# Fitting a nanobody to a charged patch on 7,8-dihydroneopterin aldolase

How does a binder get a grip on side chains that are already comfortable in water? This site on 7,8-dihydroneopterin aldolase from Rhodobacterales mixes aspartate and glutamate with lysine, arginine and tyrosine, spread across strand, helix and loop. Covering charged groups costs them their hydration, and a binder has to repay that with close fit and suitable partners.

Target sequence: MLEQIYVKDYVCDAEIGVFESEYGLNQRLMFNITLDVDYSNVIRSDNLSDVLSYEIIIEAINKYLSEKRLNLLETLADNICNYCLLKREVKMIDIRIEKLDRINGSLGVRLVRRRE

Starting nanobody: QVQLVESGGGLVQAGGSLRLSCAASGFTFSDFAMHWYRQAPGKEREWVAAIYRDPSDTHYADSVKGRFTISRDNAKNTVYLQMNSLKPEDTAVYYCNVKITTPGGPSYDYWGQGTQVTVSA

In silico complex, binder last:
């Protein structure tokens, strides 16, 4: 049984980037992350699966924003992908991360990874 | 409550040195990056230096690179700014800053009261 879980338009303040003007400055990052999750061998319970599934996405974001200041959105995206894919049930991750404060509009990266 | 208290400012001749300290309380100091900023009369506050959770992870504004050194002592909840080869252009109020982020949420900036550094020609 395949399900998708996701975080949509999730905004965090973060310090990121290579330019001197980005040091000491919080930027708004917007996350859009979708996981394909395979529950084929899991007995489904209202108490266990739904809460823990959503929390892995938020947990990954918080971990990699707090451990170390990063220079590149690509590195952040790759770290989040690797973390989520440690869970065997996760078969695909589609992540988009956008800086909201650099231009009139947004700019960012998108990474799609599949378990092979 | 988060509290930051700067000290070590004063009057010094050009070419001299000062060491600023910032004592922190009200949060888990070792979990957060610490920053120094400064504000000269009539100018906007500008970023000077940062030190991250790994104390070897330090960064500096171009105007102070090679002259200033940021460090931290997690056992004393204190961040330092060693300022060498001071120039009149370094004259400013120096502020300590921490950005505390709620998990999955916004960050909040906390500032000390500042310490005056005056560099005479």
């Amino acid at each position: 049984m395949l399900e998708q879980i996701y975080v949509k338009d999730y905004v965090c303040d973060a310090e990121i980037g290579v330019f001197e003007s980005e040091y000491g400055l919080n930027q708004r990052l917007m996350f859009n992350i979708t996981l394909d999750v395979d529950y084929s061998n899991v007995i489904r319970s209202d108490n266990l699966s739904d809460v823990l599934s959503y929390e892995i996405i938020i947990e990954a974001i918080n971990k990699y924003l707090s451990e170390k200041r990063l220079n590149l959105l690509e590195t952040l995206a790759d770290n989040i992908c690797n973390y989520c894919l440690l869970k065997r049930e996760v078969k695909m991750i589609d992540i988009r991360i956008e800086k909201l404060d650099r231009i009139n509009g947004s700019l960012g990266v998108r990474l799609v990874r599949r378990r092979e | 409550q988060v509290q930051l208290v700067e000290s070590g400012g004063g009057l010094v001749q050009a070419g001299g040195s000062l060491r600023l300290s910032c004592a922190a309380s009200g949060f888990t100091f070792s979990d957060f990056a610490m920053h120094w900023y400064r504000q000269a009369p009539g100018k906007e506050r500008e970023w000077v230096a940062a030190i991250y959770r790994d104390p070897s992870d330090t960064h500096y504004a171009d105007s102070v690179k090679g002259r200033f050194t940021i460090s931290r002592d997690n056992a004393k909840n204190t961040v330092y700014l060693q300022m060498n080869s001071l120039k009149p252009e370094d004259t400013a109020v120096y502020y300590c800053n921490v950005k505390i982020t709620t998990p999955g949420g916004p960050s909040y900036d906390y500032w000390g009261q500042g310490t005056q550094v005056t560099v005479s020609a």

All structures and effects here come from a structural model, so treat them as plausible predictions that no experiment has checked. Numbering is sequential along each chain, with no antibody scheme applied. Each round modifies the best design so far, beginning with a nanobody that the model cannot place reliably on the target.

## Round 1: His35Gln + Pro106Val

Combining His35Gln in CDR1 with Pro106Val in CDR3 is predicted to diminish binding. Glutamine replaces a ring with a flexible amide, and valine lifts proline's backbone constraint. Neither design has a trustworthy placement, so contacts cannot explain the result. The starting sequence stays.

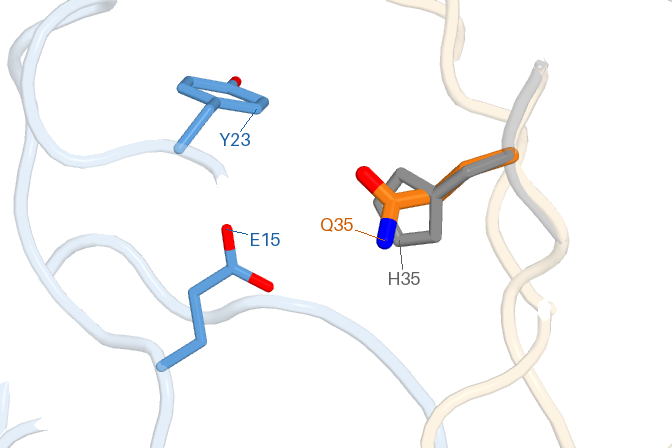
His35Gln near target Glu15 and Tyr23, with the old binder laid onto the new pose (old side chain gray, new one orange, target residues blue). Dashes in these pictures mark polar contacts in a single prediction; some don't hold up in repeat predictions, and the text doesn't count them.

## Round 2: Tyr52Trp

With Tyr52Trp in CDR2, the modelled interaction gets much stronger. The nanobody now takes a definite position, with Trp52 resting against target Glu15, Ser66, Lys68 and Arg69. Long charged side chains have hydrocarbon stems, and a broad indole can probably cover these while leaving their tips hydrated. This becomes the best design so far.

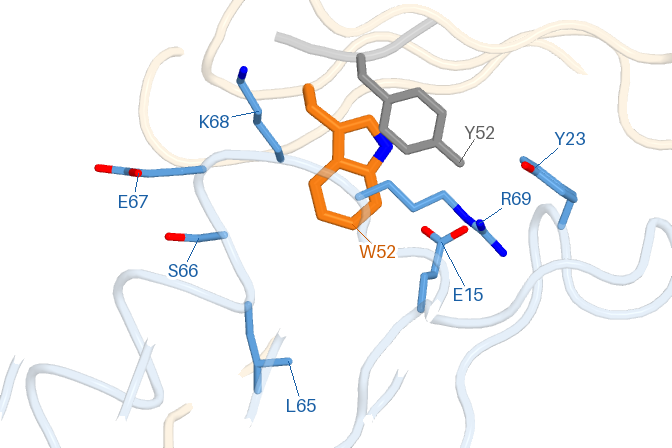
Tyr52Trp among target Glu15, Ser66, Lys68 and Arg69.

## Round 3: Arg53Ser + Ser107Asp

Arg53Ser in CDR2 plus Ser107Asp in CDR3 is predicted to be strongly deleterious. Beforehand, binder Arg53 hydrogen-bonds to target Ser66 and lies against Ser66 and Glu67, while binder Ser107 hydrogen-bonds to target Asp13 and Asn26. Afterwards, no reliable arrangement remains.

One swap removes a positive charge beside a glutamate, and the other adds a negative charge beside an aspartate. Either could be responsible, and neither is kept.

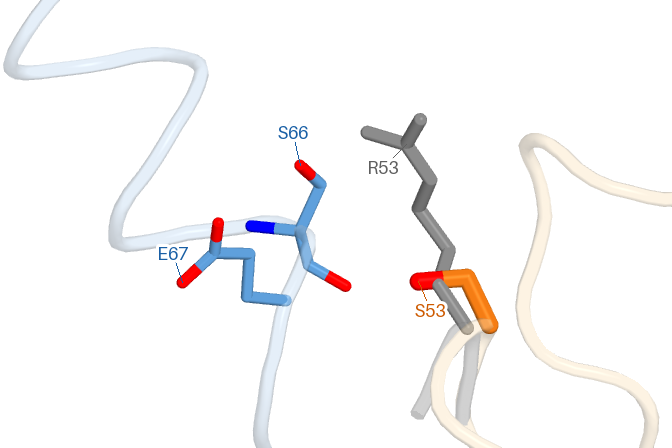
Arg53Ser beside target Ser66 and Glu67, with the variant laid onto the earlier design's pose.

## Round 4: His59Phe

His59Phe in CDR2 is predicted to impair binding severely. The histidine sits against target Tyr23 and Arg69, whereas the phenylalanine variant cannot be docked with confidence. Since both residues are aromatic, the position seems to need histidine's smaller size or its polarity, although the model shows no hydrogen bond from it in the parent design. His59 stays.

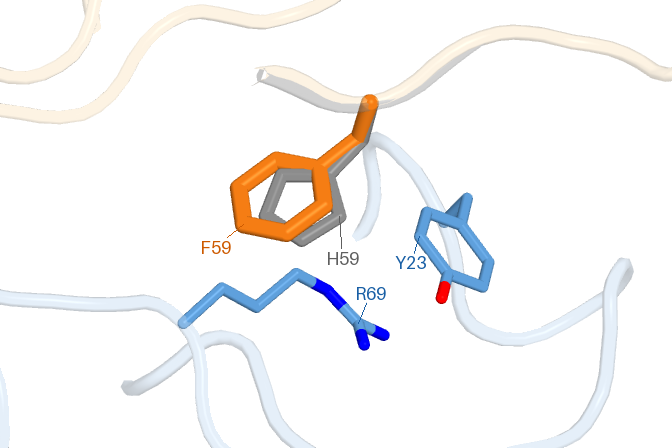
His59Phe beside target Tyr23 and Arg69, with the variant superposed on the earlier pose.

## Round 5: Gly104Thr + Ser107Asp

The CDR3 pair Gly104Thr + Ser107Asp makes the modelled interaction much weaker. In the parent, the Gly104 backbone hydrogen-bonds to target Tyr10, and Ser107 engages target Asp13 and Asn26. The variant has no dependable placement and is dropped.

Branched threonine may resist a loop shape that glycine allows. Ser107Asp has now appeared in two large losses, which suggests repulsion from Asp13, but a second swap accompanies it each time.

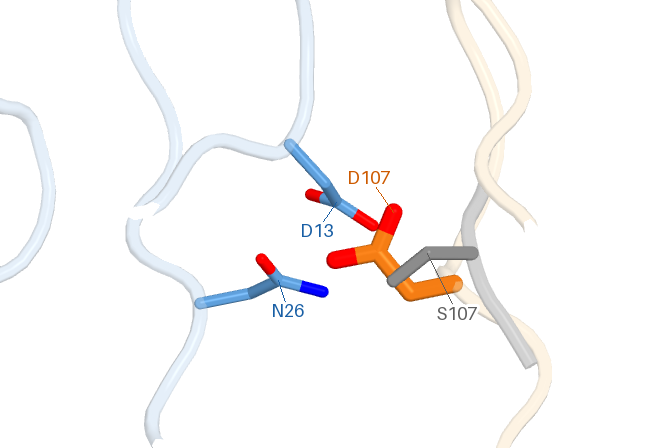
Ser107Asp near target Asp13 and Asn26, with the variant laid onto the earlier pose.

## Round 6: Arg53His + Pro106Tyr

Arg53His + Pro106Tyr is predicted to diminish binding sharply. Binder Arg53 has been engaging target Ser66 and Glu67, while Pro106 only grazes target Asp13. With both replaced, the position of the nanobody becomes uncertain.

Histidine is shorter than arginine and mostly uncharged, so it shares serine's possible shortcomings at position 53. A bulky tyrosine could also disturb CDR3, which leaves the cause open. Both swaps are discarded.

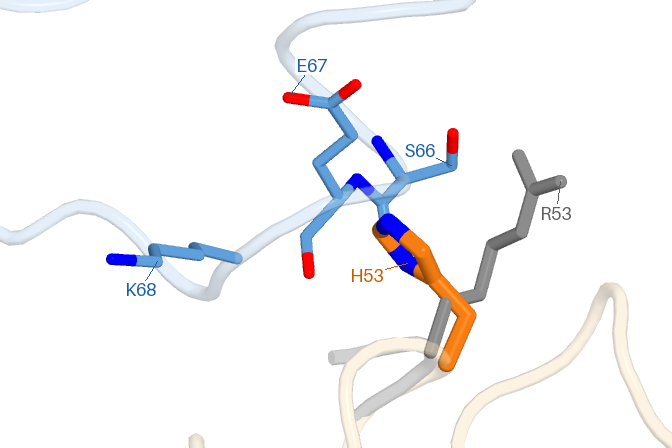
Arg53His near target Ser66, Glu67 and Lys68, with the variant superposed on the earlier pose.

## Round 7: Trp52Tyr + Pro106Arg

Trp52Tyr + Pro106Arg is predicted to impair binding. Binder Tyr52 touches and hydrogen-bonds to target Glu15 and Arg69, but lacks tryptophan's contact with Ser66 and Lys68. Arg106, like proline, merely brushes target Asp13.

The neighbors shift too. Binder Asp54 loses its backbone hydrogen bond with target Glu67 and its contact with Lys68, and binder Arg53 redirects its hydrogen bond to the backbone of Ser66. New hydrogen bonds link binder His59 to target Tyr23 and binder Gly105 to target Asp13. These polar gains apparently cannot offset a looser CDR2 fit, and the pair is dropped.

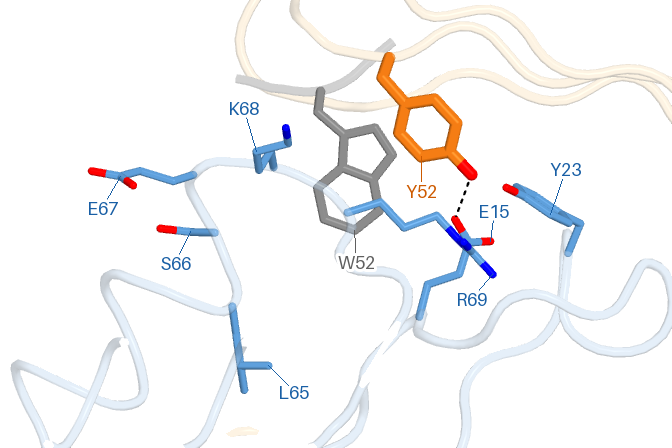
Trp52Tyr surrounded by target Glu15, Tyr23, Ser66, Lys68 and Arg69.

## Round 8: Trp52Phe + Pro106Gly

With Trp52Phe + Pro106Gly, the modelled interaction gets far weaker. The parent's fit, with Trp52 against target Glu15, Ser66, Lys68 and Arg69, gives way to an uncertain arrangement. Phenylalanine offers less surface than tryptophan. Pro106 has little contact to lose, but glycine could make its loop floppier. The two effects cannot be separated, and neither swap is kept.

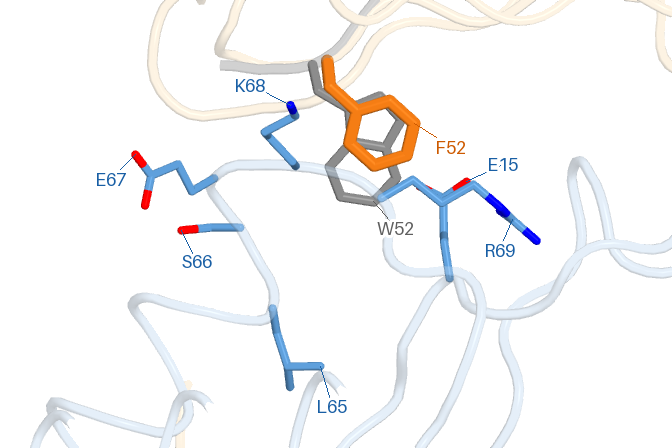
Trp52Phe near target Glu15, Ser66, Lys68 and Arg69.

## Round 9: Thr101Gly

Thr101Gly in CDR3 is predicted to be neutral. Threonine only skims target Asp13, and glycine makes no lasting contact. Binder Ser107 also loses its side-chain hydrogen bond to Asp13, which suggests that this bond is worth little. With nothing gained, Thr101 stays.

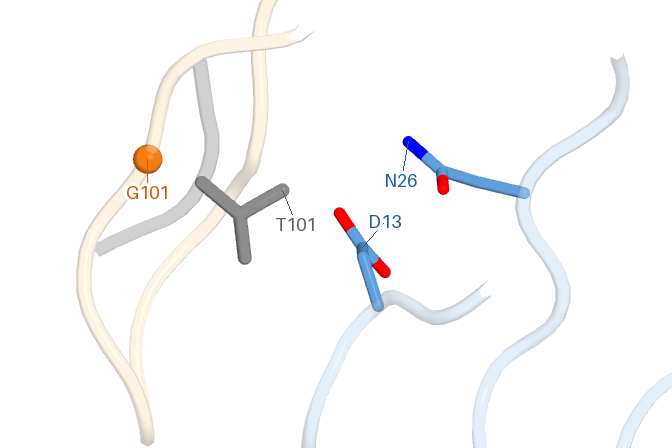
Thr101Gly near target Asp13 and Asn26.

## Round 10: Ser107Ala

Ser107Ala leaves predicted binding about the same. Removing the hydroxyl eliminates the side-chain hydrogen bonds to target Asp13 and Asn26, but alanine still touches Asp13 and bonds to it through the binder backbone. The hydroxyl probably does about as well with water as with the target. Serine is retained.

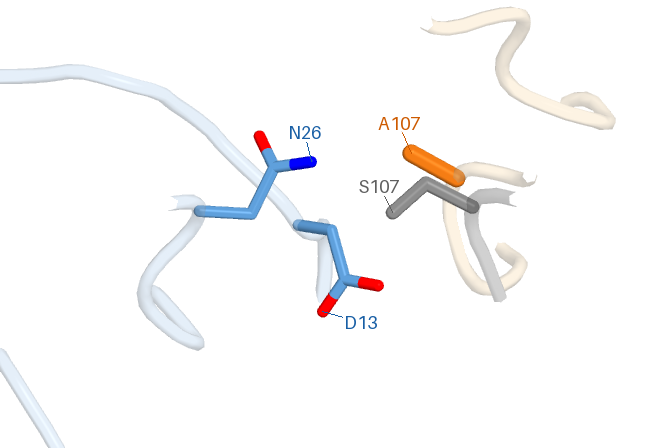
Ser107Ala beside target Asp13 and Asn26.

## Round 11: Asp57Ser

Asp57Ser in CDR2 is predicted to boost binding. Both residues lean on target Lys68 and hydrogen-bond to the backbone of Arg69. The visible difference is nearby, where binder Asp54 now rests against target Glu67.

Aspartate might seem the natural neighbor for a lysine, but Asp57 makes no salt bridge with it. Serine plausibly does the same job without the cost of partly desolvating a charge. The best design so far now carries Tyr52Trp + Asp57Ser.

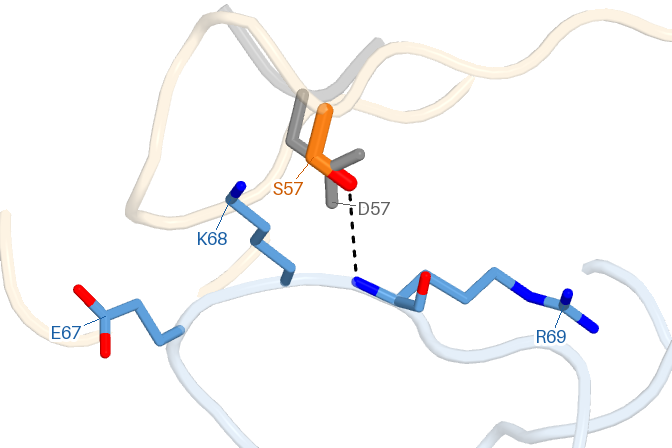
Asp57Ser alongside target Glu67, Lys68 and Arg69.

## Round 12: Ser107Ala

On this updated background, Ser107Ala is again predicted to be neutral. Serine touches target Asp13 and hydrogen-bonds to Asn26. Alanine gives up the Asn26 bond, keeps the Asp13 contact and adds a backbone hydrogen bond to it. The hydroxyl again looks dispensable, though the swap is not adopted.

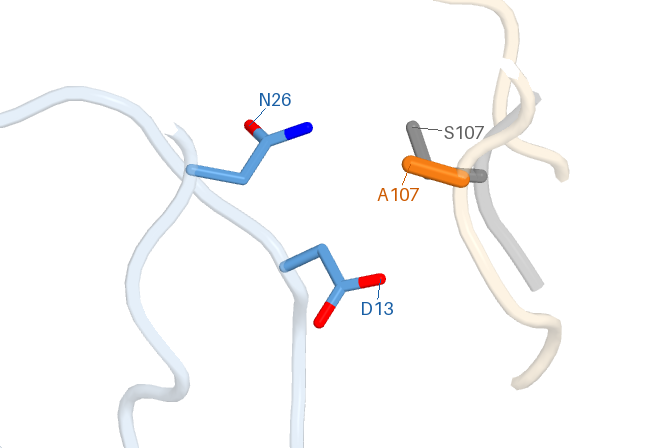
Ser107Ala with target Asp13 and Asn26.

## Round 13: Trp52Tyr

Trp52Tyr on its own is predicted to be highly deleterious. Tyrosine hydrogen-bonds to target Glu15 and Arg69 and still touches both, along with Lys68. However, the Ser66 contact disappears, and binder Lys99 no longer rests on Glu15.

This single swap confirms the preference seen in round 2. Tyrosine adds hydrogen bonds and still loses, so the size and shape of the indole likely matter more here. Trp52 stays.

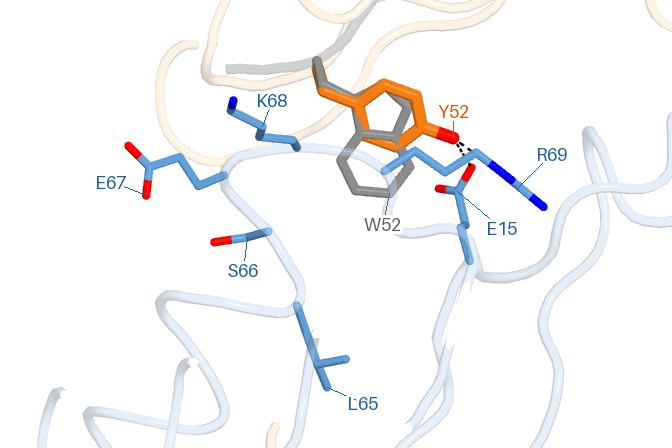
Trp52Tyr among target Glu15, Ser66, Lys68 and Arg69.

## Round 14: Asp54Arg

The CDR2 charge reversal Asp54Arg is predicted to diminish binding greatly. Both residues touch target Glu67 and Lys68 and make a backbone-to-backbone hydrogen bond with Glu67. Aspartate forms a salt bridge with Lys68, whereas arginine forms one with Glu67 and brings its positive charge close to Lys68. That repulsion, perhaps with the added bulk, seems to outweigh the new bridge. Asp54 is retained.

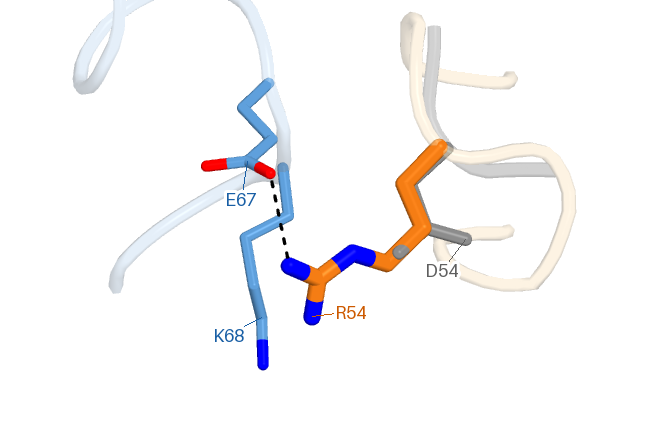
Asp54Arg beside target Glu67 and Lys68.

## Round 15: Thr58Ile + Pro106Lys

Thr58Ile in CDR2 plus Pro106Lys in CDR3 is predicted to improve binding. Position 58 has no persistent target contact before or after. Pro106 has none in this background, and lysine only grazes target Asp13. Elsewhere, binder Gly105 gains a backbone-to-backbone hydrogen bond with Asp13, while binder Gly104 loses its bond to target Tyr10 and binder Asp54 loses its salt bridge with target Lys68.

Replacing proline may let CDR3 settle against the target strand, and a positive charge should suit the nearby aspartate. Isoleucine could also act indirectly, so neither swap gets sole credit. Both are carried forward.

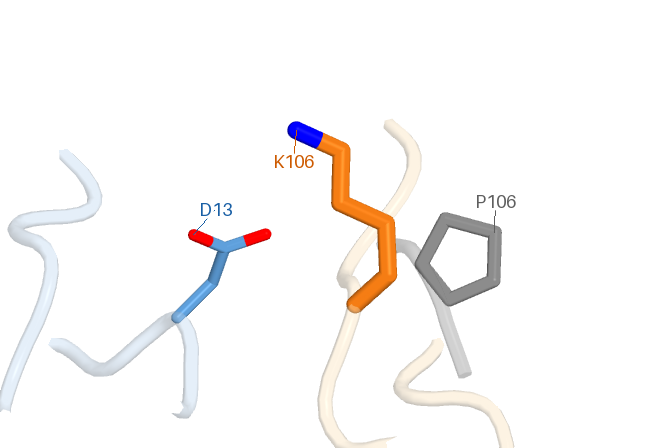
Pro106Lys near target Asp13.

## Round 16: Ser107Phe

With Ser107Phe, the modelled interaction gets weaker. The ring lies against target Asp13 and Asn26, but serine's hydrogen bonds to them vanish, including the backbone bond to Asp13 that alanine preserves.

CDR3 also rearranges. Binder Thr101 now bonds to the Asp13 backbone, and the backbones of binder Pro103 and Gly105 bond to target Tyr10. In exchange, Gly105 releases Asp13, and binder Lys99 loses its contact with target Glu15 and its hydrogen bond to Gly24. The bulky ring probably pushes the loop into a poorer fit, and the swap is dropped.

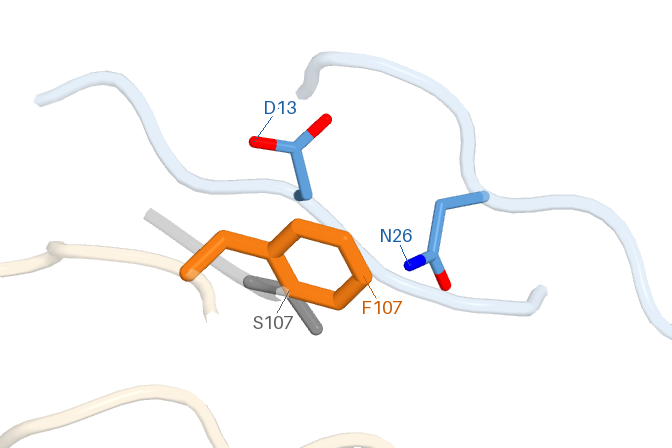
Ser107Phe beside target Asp13 and Asn26.

## The resulting design: Tyr52Trp + Asp57Ser + Thr58Ile + Pro106Lys

The best design overall comes from round 15. It has a confidently modelled interface and is predicted to bind far better than the starting nanobody.

Final sequence: QVQLVESGGGLVQAGGSLRLSCAASGFTFSDFAMHWYRQAPGKEREWVAAIWRDPSSIHYADSVKGRFTISRDNAKNTVYLQMNSLKPEDTAVYYCNVKITTPGGKSYDYWGQGTQVTVSA

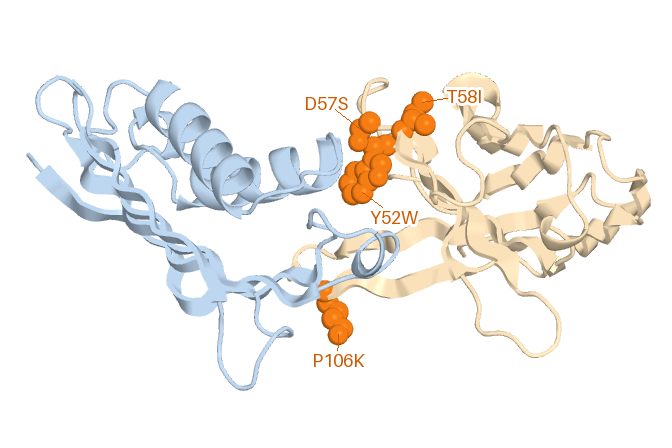
The whole final complex, with the target pale blue, the binder pale orange and side chains that differ from the start as orange spheres.

## What this target wants from a binder

The predictions favor a CDR2 fitted closely to target Ser66 through Arg69. The clearest requirement is tryptophan at binder position 52, which also reaches target Glu15. Single swaps favor histidine over phenylalanine at 59, aspartate over arginine at 54, and small, neutral serine over aspartate at 57. Arg53 looks worth keeping, though that evidence comes from paired swaps.

In CDR3, the predictions favor backbone hydrogen bonds from positions 105 and 107 to target Asp13, with a small serine or alanine at 107. Lys106 is favored in combination with Ile58. Binder His35, Tyr37, Trp47 and Lys99 extend the modelled interface over target Glu15, Tyr23 and Gly24, and binder Asp62 meets target Glu20 despite their like charges, but none of these is tested alone.

The predictions argue against smaller rings at 52, arginine beside target Lys68, bulk at 107 and, less certainly, an acid there. Across this charged surface, they tend to favor a close fit over extra side-chain hydrogen bonds.